Designing a minibinder for an exonuclease domain, swap by swap

A phenylalanine on a loop, flanked by two glycines, is the landmark of this site on an exonuclease domain-containing protein from Pseudomonadota. The site also offers other aromatic rings and several acidic side chains to the binder, a three-helix protein of 78 residues. Nothing here is measured: every structure and every effect on binding comes from a model.

Target sequence: MHHTDTPIIIDIEASGFGRGSYPIEIGVALADGSRHCYLVAPARSWKHWDPDAEKIHGISRDLLSTYGRAVSDVAWRLNELLRQRTVYSDAWSFDMSWIGKLFDAANIRQSFRVADLTELIDESQMARWRDMKDAVAAELGMQRHRASGDARILQETWRRLHQRAA

Starting binder: DEMRELSALFEEFFDIYDAYFRGEDVEEALRSLVRKAKRAADAARRRLRRGEGSRKVFAAARGIAVIAEKLLERVLRR

Computed backbone of the complex, before any changes:
Amino acid sequence: MHHTDTPIIIDIEASGFGRGSYPIEIGVALADGSRHCYLVAPARSWKHWDPDAEKIHGISRDLLSTYGRAVSDVAWRLNELLRQRTVYSDAWSFDMSWIGKLFDAANIRQSFRVADLTELIDESQMARWRDMKDAVAAELGMQRHRASGDARILQETWRRLHQRAA
Amino acid sequence: DEMRELSALFEEFFDIYDAYFRGEDVEEALRSLVRKAKRAADAARRRLRRGEGSRKVFAAARGIAVIAEKLLERVLRR
């Protein structure tokens, strides 16, 4: 397995899990090991807020309004970063919906494809996935429940499951 | 069919989330949903091995399990 085969991972923190939820933090782990993080200032119409989610990720709605990037800026930056590539997601249907909401609000056409990460792992790797992910998370010491750290954990989990031990 | 089962899982998840958001006790319902979603994902994967079914159904059912487990973690912290 070549390092050039390392999947690009996208992971998203959202305002909650409800039908009206929206992305608040987008993390990308590129194939070269670099990480990018975009905090999203909510669009004016985005009202959903789950305070229990805030307790976990530490991101208040006020912090997003003060330090977050405008929806159009994030969408544009993601297109620049990921143009014509396929990126992989662990919670595919939810991440697809959240990314769609971002690009709809930005009124910008998405230039990359989001695919399900399980396309890249076989049945035996799937069976080992949770334990490997927990081990990677513990070893890397990254802040859990933050998008770029979670994306890196997923990418390294994939990489370790594809390493061949003779 | 797979699509009807998947739609029912999503509706159940969002009903549970709405109840959770209202402050109701959803722990047992959520544990049950996680098991259902995992079984649905497993069934979808078996169909795929037989050359049947849809990878999108598998991915979506698994996604419900992933998100439902995250919600369960929040419930257990309450």

Each round alters the parent sequence, the best design so far. Residues belong to the binder unless marked as the target's.

Round 1. What happens with p.Phe14Leu in helix 1 and p.Arg55Asn in helix 3?

Prediction: The pair is strongly disfavored by the calculation. Phe14 lies against target Gly18, Arg19 and Phe94, whereas the smaller leucine keeps only target Arg19. Asn55 adds a hydrogen bond to target Glu119, but Arg62 loses its salt bridge to target Asp90. Neither swap can be blamed alone, and both are dropped.

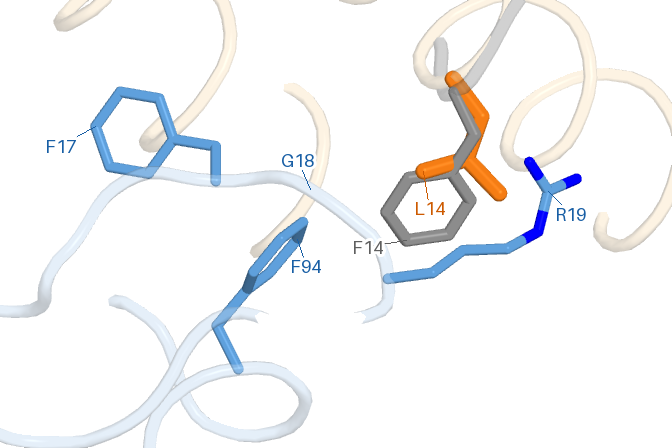
The p.Phe14Leu swap, old side chain gray and new orange, with target Phe17, Gly18, Arg19 and Phe94 in blue. Throughout, dashed lines are the polar contacts of just the one model drawn; the description keeps to bonds found in a majority of the models.

Round 2. How do p.Phe21Met in helix 1 and p.Arg74Tyr in helix 3 fare?

Prediction: They are expected to help, and both enter the parent sequence. Met21 stays against target Asp50 but leaves target Trp49. Tyr74 gives up arginine's salt bridge to target Asp50, keeps target Phe17, Ala53 and Ile56, and adds target Asp52. A ring may suit this partly nonpolar patch, while Tyr20 picks up a hydrogen bond to target Asp50.

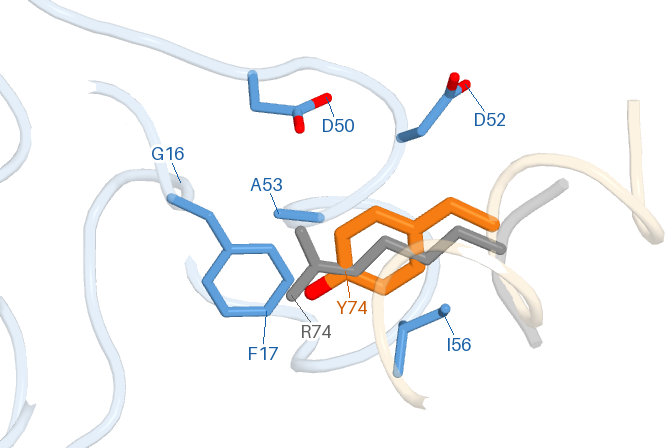
The p.Arg74Tyr swap among target Phe17, Asp50, Asp52, Ala53 and Ile56.

Round 3. What about p.Tyr20Leu in helix 1 with p.Glu73Arg in helix 3?

Prediction: This variant is inferior by the score and is set aside. Leucine has no hydroxyl and loses tyrosine's hydrogen bonds and packing with target Asp50 and Asp52. Position 73, previously without a stable partner, now brings a positive charge near target Arg130. Either change could be the cost.

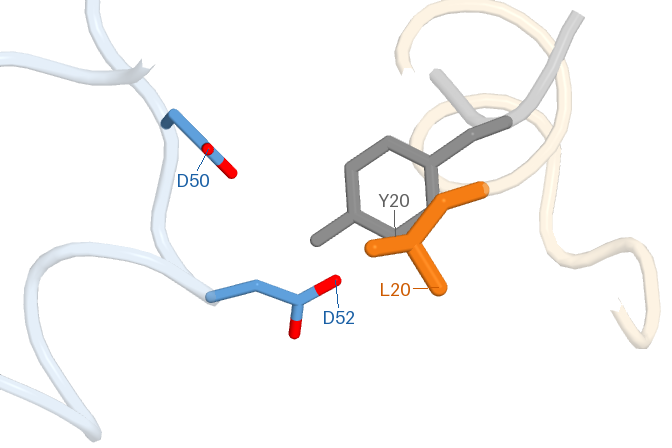
The p.Tyr20Leu swap beside target Asp50 and Asp52.

Round 4. What follows from p.Ile67Leu and p.Tyr74Arg, both in helix 3?

Prediction: Together they are predicted to diminish binding, so Ile67 and Tyr74 stay. Leu67 holds target Phe17 and Phe94 but loses target Ala91. Arg74 recovers its salt bridge to target Asp50, yet both it and Leu71 lose touch with target Phe17. The lost nonpolar packing seems to outweigh even the new salt bridges from helix 1 to target Arg19.

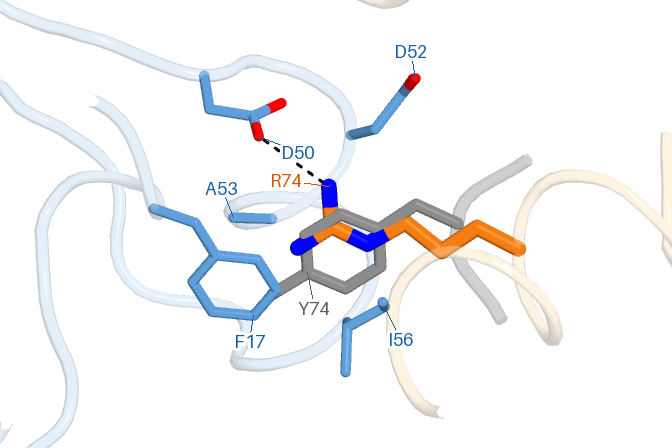
The p.Tyr74Arg swap with target Phe17, Asp50, Asp52, Ala53 and Ile56.

Round 5. How does p.Phe14Leu do alongside p.Phe58Ala in helix 3?

Prediction: The pair is predicted to be harmless, but brings no gain and is not kept. Leu14 again touches only target Arg19, and Ala58 abandons target Thr118 and Met126, while Val66 gains target Ala91. The contacts do not explain why these losses are tolerated. Evidently the effect of Leu14 cannot be read from round 1 alone.

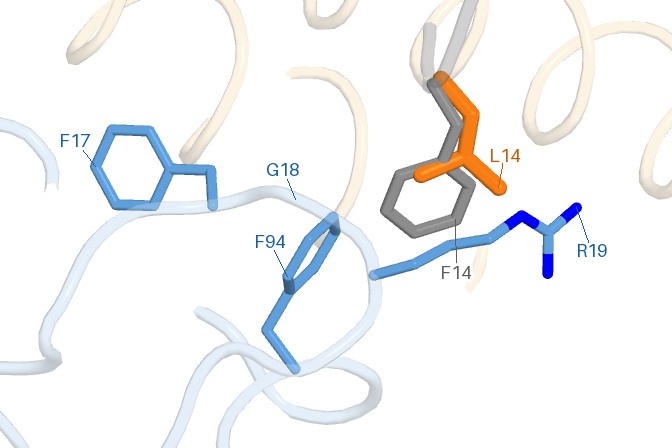
The p.Phe14Leu swap near target Phe17, Gly18, Arg19 and Phe94.

Round 6. What does p.Arg62His do by itself in helix 3?

Prediction: It is about level by the score, and Arg62 remains. Histidine forfeits the salt bridge and backbone hydrogen bond to target Asp90, keeps target Thr118 and takes over target Met126 from Phe58. Those polar links may be worth little, as is common where water competes for them.

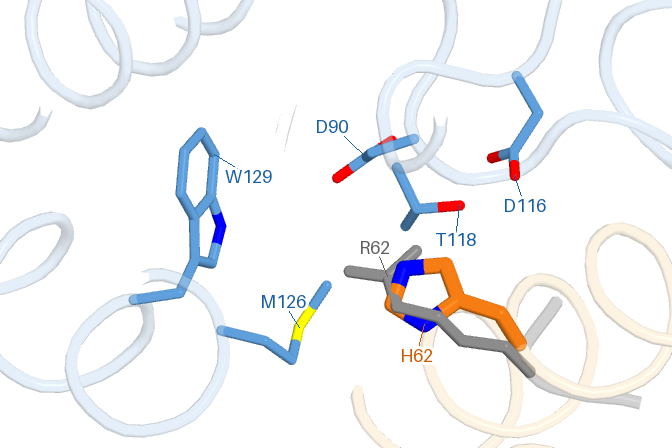
The p.Arg62His swap with target Asp90, Thr118 and Met126.

Round 7. Where do p.Phe58Lys and p.Ala60Gly, both in helix 3, lead?

Prediction: The calculation favors them, and both are carried forward. Lys58 trades the ring's packing on target Thr118 and Met126 for glancing contact with target Asp116, Thr118 and Glu119. Gly60, like the alanine, only grazes target Ser93, and also brushes target Trp92. Elsewhere, Phe10 reaches target Ser93 and Arg55 forms a salt bridge with target Glu119, while Arg62 releases target Asp90. Lysine may suit the acidic surroundings, and glycine may let the helix settle differently, but their shares are unknown.

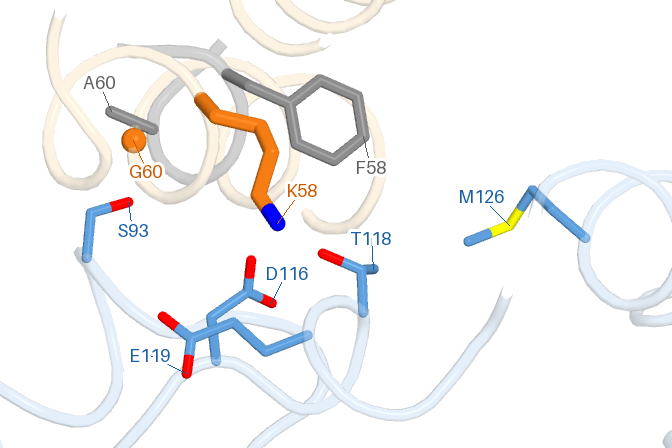
The p.Phe58Lys and p.Ala60Gly swaps with target Ser93, Asp116, Thr118, Glu119 and Met126.

Round 8. What is the effect of p.Phe13Arg in helix 1?

Prediction: It is expected to hurt badly, and Phe13 stays. Arginine still touches target Phe17 and Phe94, and even adds a hydrogen bond to the former's backbone. However, Phe14 loses target Gly18 and Phe94, and Phe10 loses target Ser93. A charge is probably costly to bury among these rings and seems to unsettle its neighbors.

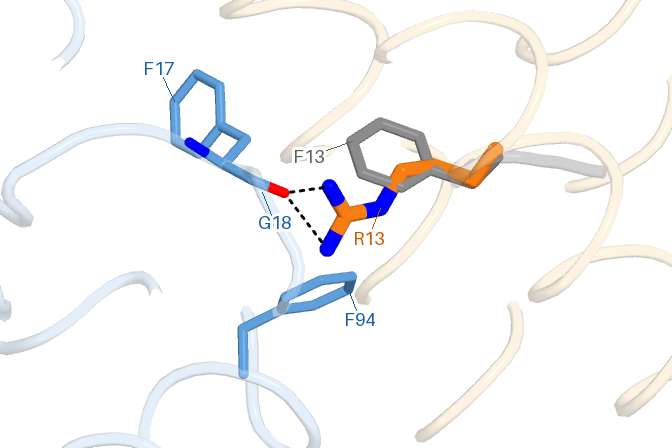
The p.Phe13Arg swap beside target Phe17, Gly18 and Phe94.

Round 9. How does helix 3 take p.Val66Gln?

Prediction: The swap is disfavored by the calculation and discarded. Valine rests against target Asp90 and Ala91, and glutamine replaces that packing with a hydrogen bond to the aspartate. A compact nonpolar fit appears to be worth more here than a bond from a long, flexible side chain.

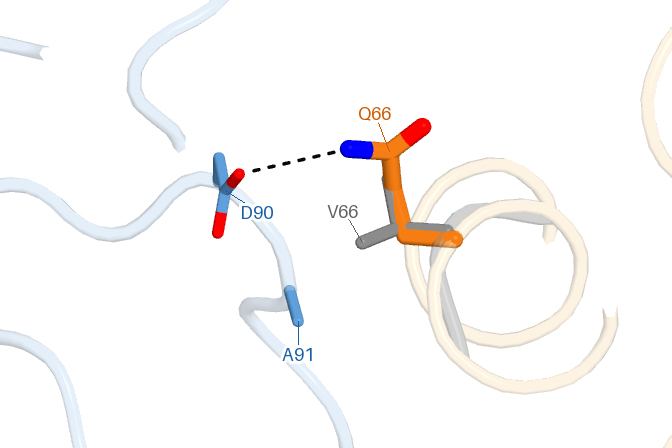
The p.Val66Gln swap next to target Asp90 and Ala91.

Round 10. What comes of p.Tyr17Asp in helix 1 with p.Arg62Glu in helix 3?

Prediction: They are predicted to be harmful, and neither is kept. Tyr17 lies across target Phe17, Gly18 and His48, with hydrogen bonds to target Asp50 and the backbone of target Phe17. The short aspartate hardly reaches that surface. Glu62 keeps arginine's contact with target Thr118, so the lost tyrosine is the likelier cause, though extra negative charge near an acidic site may also count.

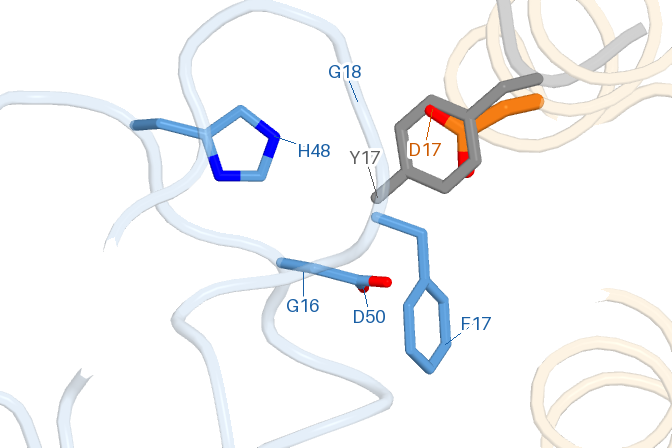
The p.Tyr17Asp swap with target Phe17, Gly18, His48 and Asp50.

Round 11. What happens with p.Gly63Leu in helix 3 and p.Arg77Glu in the tail beyond it?

Prediction: The variant is far inferior by the score and is dropped. The model cannot place it reliably, so its contacts are unknown. In the parent sequence, Gly63 skims the target stretch from Asp90 to Phe94, and Arg77 leans on target Ile56. Leucine may be too bulky for such a close approach, although Glu77 could contribute.

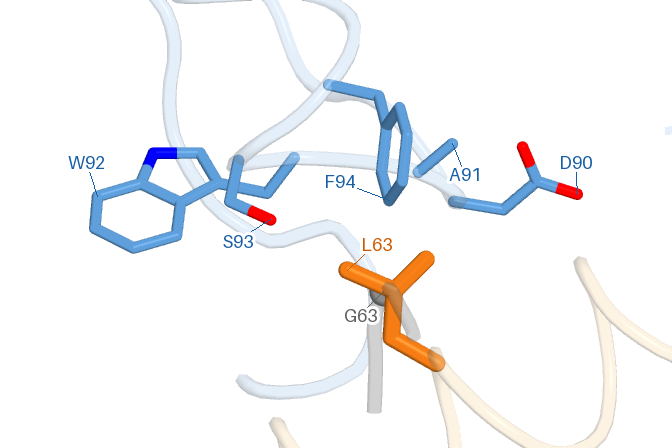
The p.Gly63Leu swap with target Asp90, Ala91, Trp92, Ser93 and Phe94.

Round 12. How does p.Phe14Leu combine with p.Ala59Glu in helix 3?

Prediction: The combination is predicted to diminish binding sharply, and the parent sequence stands. Glu59 keeps alanine's packing on target Trp92 and Asp116 but sets a negative charge beside target Asp116 and Glu119. Leu14 again retains only target Arg19, and Phe10 loses target Ser93 and Phe94. Since Leu14 is tolerated in round 5, repulsion at position 59 is the stronger suspect.

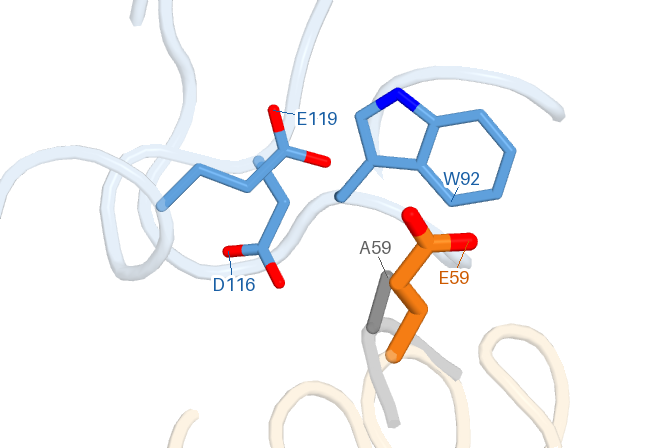
The p.Ala59Glu swap near target Trp92, Asp116 and Glu119.

Round 13. What do p.Arg55His and p.Lys56Ile do early in helix 3?

Prediction: They are expected neither to help nor to hurt, and are not adopted. His55 loses the salt bridge to target Glu119, and Ile56 loses lysine's faint contact with target Trp92. Tyr20 also lets go of target Asp50. This end of the helix seems to contribute little.

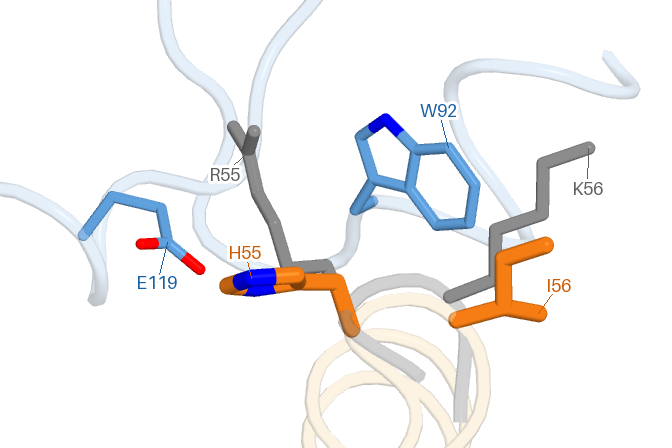
The p.Arg55His and p.Lys56Ile swaps with target Trp92 and Glu119.

Round 14. What does p.Gly63Ser do in helix 3?

Prediction: It is predicted to boost binding and joins the parent sequence. Where glycine only skims the surface, serine nestles against target Ala91, Ser93 and Phe94 and hydrogen-bonds to the backbone of target Trp92 and Ser93. As a lone swap, it earns the credit. Read with round 11, this suggests room for a small polar side chain but little more.

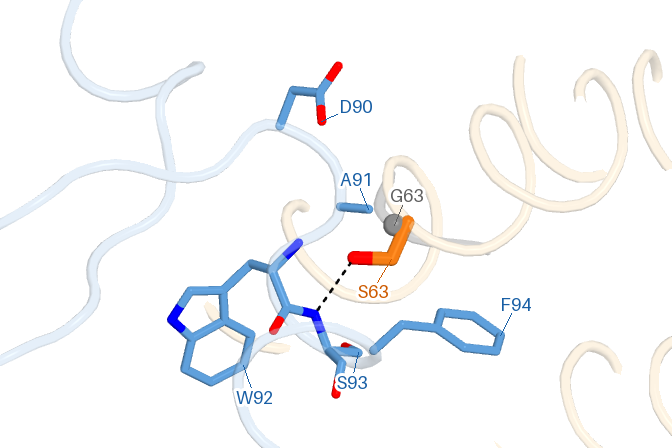
The p.Gly63Ser swap among target Asp90, Ala91, Trp92, Ser93 and Phe94.

Round 15. How do p.Phe14Glu in helix 1 and p.Ile67Phe in helix 3 fare?

Prediction: The calculation heavily disfavors them, and both are discarded. Glu14 forms a salt bridge with target Arg19 but loses target Gly18 and Phe94. Phe67 keeps isoleucine's partners and adds target Trp98, while Tyr17 slips off target His48 and Tyr20 off target Asp50. A charge beside the aromatic cluster, crowding by the new ring, or both may be responsible.

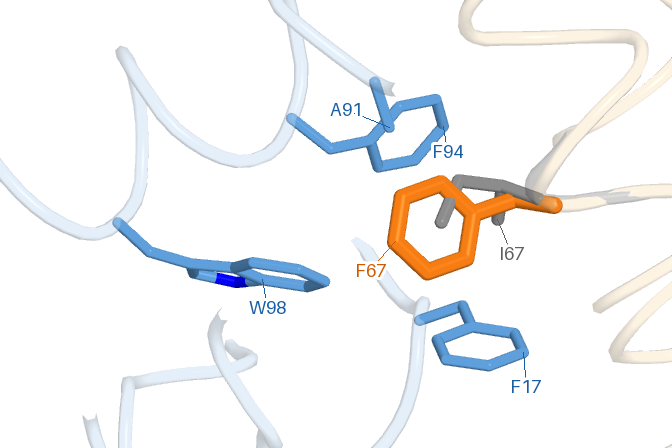
The p.Ile67Phe swap with target Phe17, Ala91, Phe94 and Trp98.

Round 16. What follows from p.Lys58Ala and p.Glu73Ala in helix 3?

Prediction: The result is roughly even by the score, leaving the parent sequence unchanged. The alanines remove the salt bridge that Lys58 now makes with target Glu119 and the hydrogen bond from Glu73 to target His145. These links may be dispensable, or offset by new packing from Arg45 and Arg49 in helix 2.

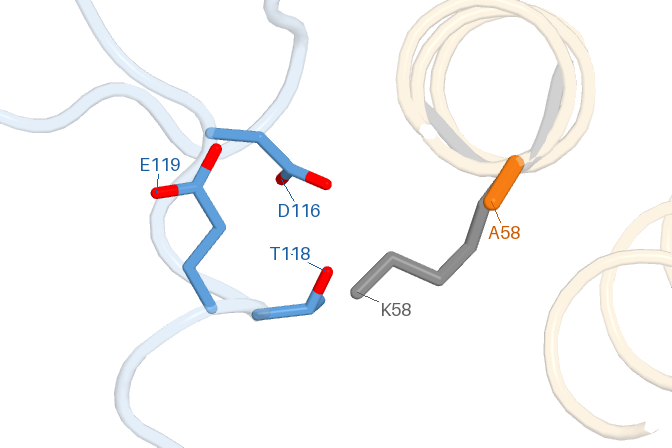
The p.Lys58Ala swap beside target Asp116, Thr118 and Glu119.

Round 17. What about p.Tyr20His in helix 1 with p.Arg45Phe in helix 2?

Prediction: The calculation has no clear preference, and the pair is not kept. His20 preserves the hydrogen bond to target Asp50 and touches target Asp52 without bonding to it. Phe45 exchanges arginine's contact with target Glu123 for target Thr118 and Met126. Histidine, a polar ring, may cover part of tyrosine's role in a way that leucine cannot.

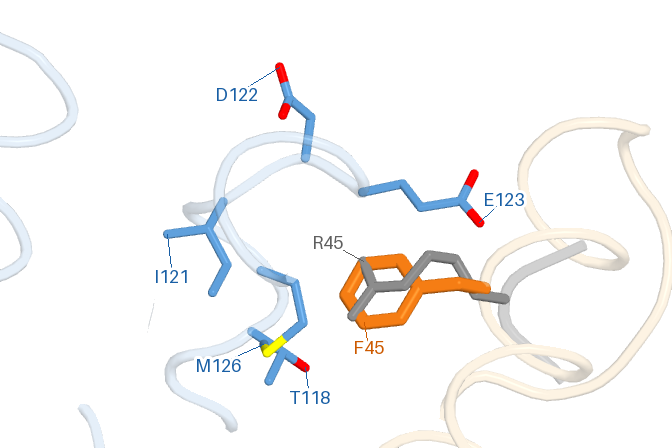
The p.Arg45Phe swap with target Thr118, Glu123 and Met126.

The best design is that of round 14, which carries p.Phe21Met, p.Phe58Lys, p.Ala60Gly, p.Gly63Ser and p.Arg74Tyr. It is far superior to the start by the score, and its interface is modelled with confidence.

Final binder: DEMRELSALFEEFFDIYDAYMRGEDVEEALRSLVRKAKRAADAARRRLRRGEGSRKVKAGARSIAVIAEKLLEYVLRR

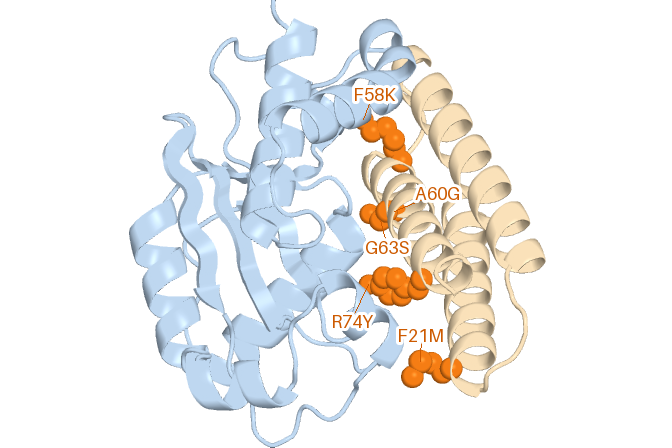
The whole final complex, target pale blue and binder pale orange, with side chains that differ from the start as orange spheres.

The predictions favor a binder that surrounds target Phe17 and Phe94 with aromatic and nonpolar side chains: Phe10, Phe13 and Phe14 from helix 1, and Ile67 and Leu71 from helix 3. Toward target Asp50 and Asp52, they favor rings that can hydrogen-bond at positions 17 and 20, with Met21 and Tyr74 preferred as a pair. Along the target stretch from Asp90 to Phe94, they favor small side chains, most clearly serine at 63 and valine at 66, each supported by a lone swap. Positions 45, 56, 58 and 62 appear more forgiving.

The clearest thing to avoid is arginine at 13, followed by glutamine at 66. Paired swaps also cast suspicion on bulk at 63, acids at 14, 17 and 59, replacements for Ile67, and a positive charge facing target Arg130. In these predictions, an added hydrogen bond or salt bridge does not make up for disturbed packing around the target's two phenylalanines.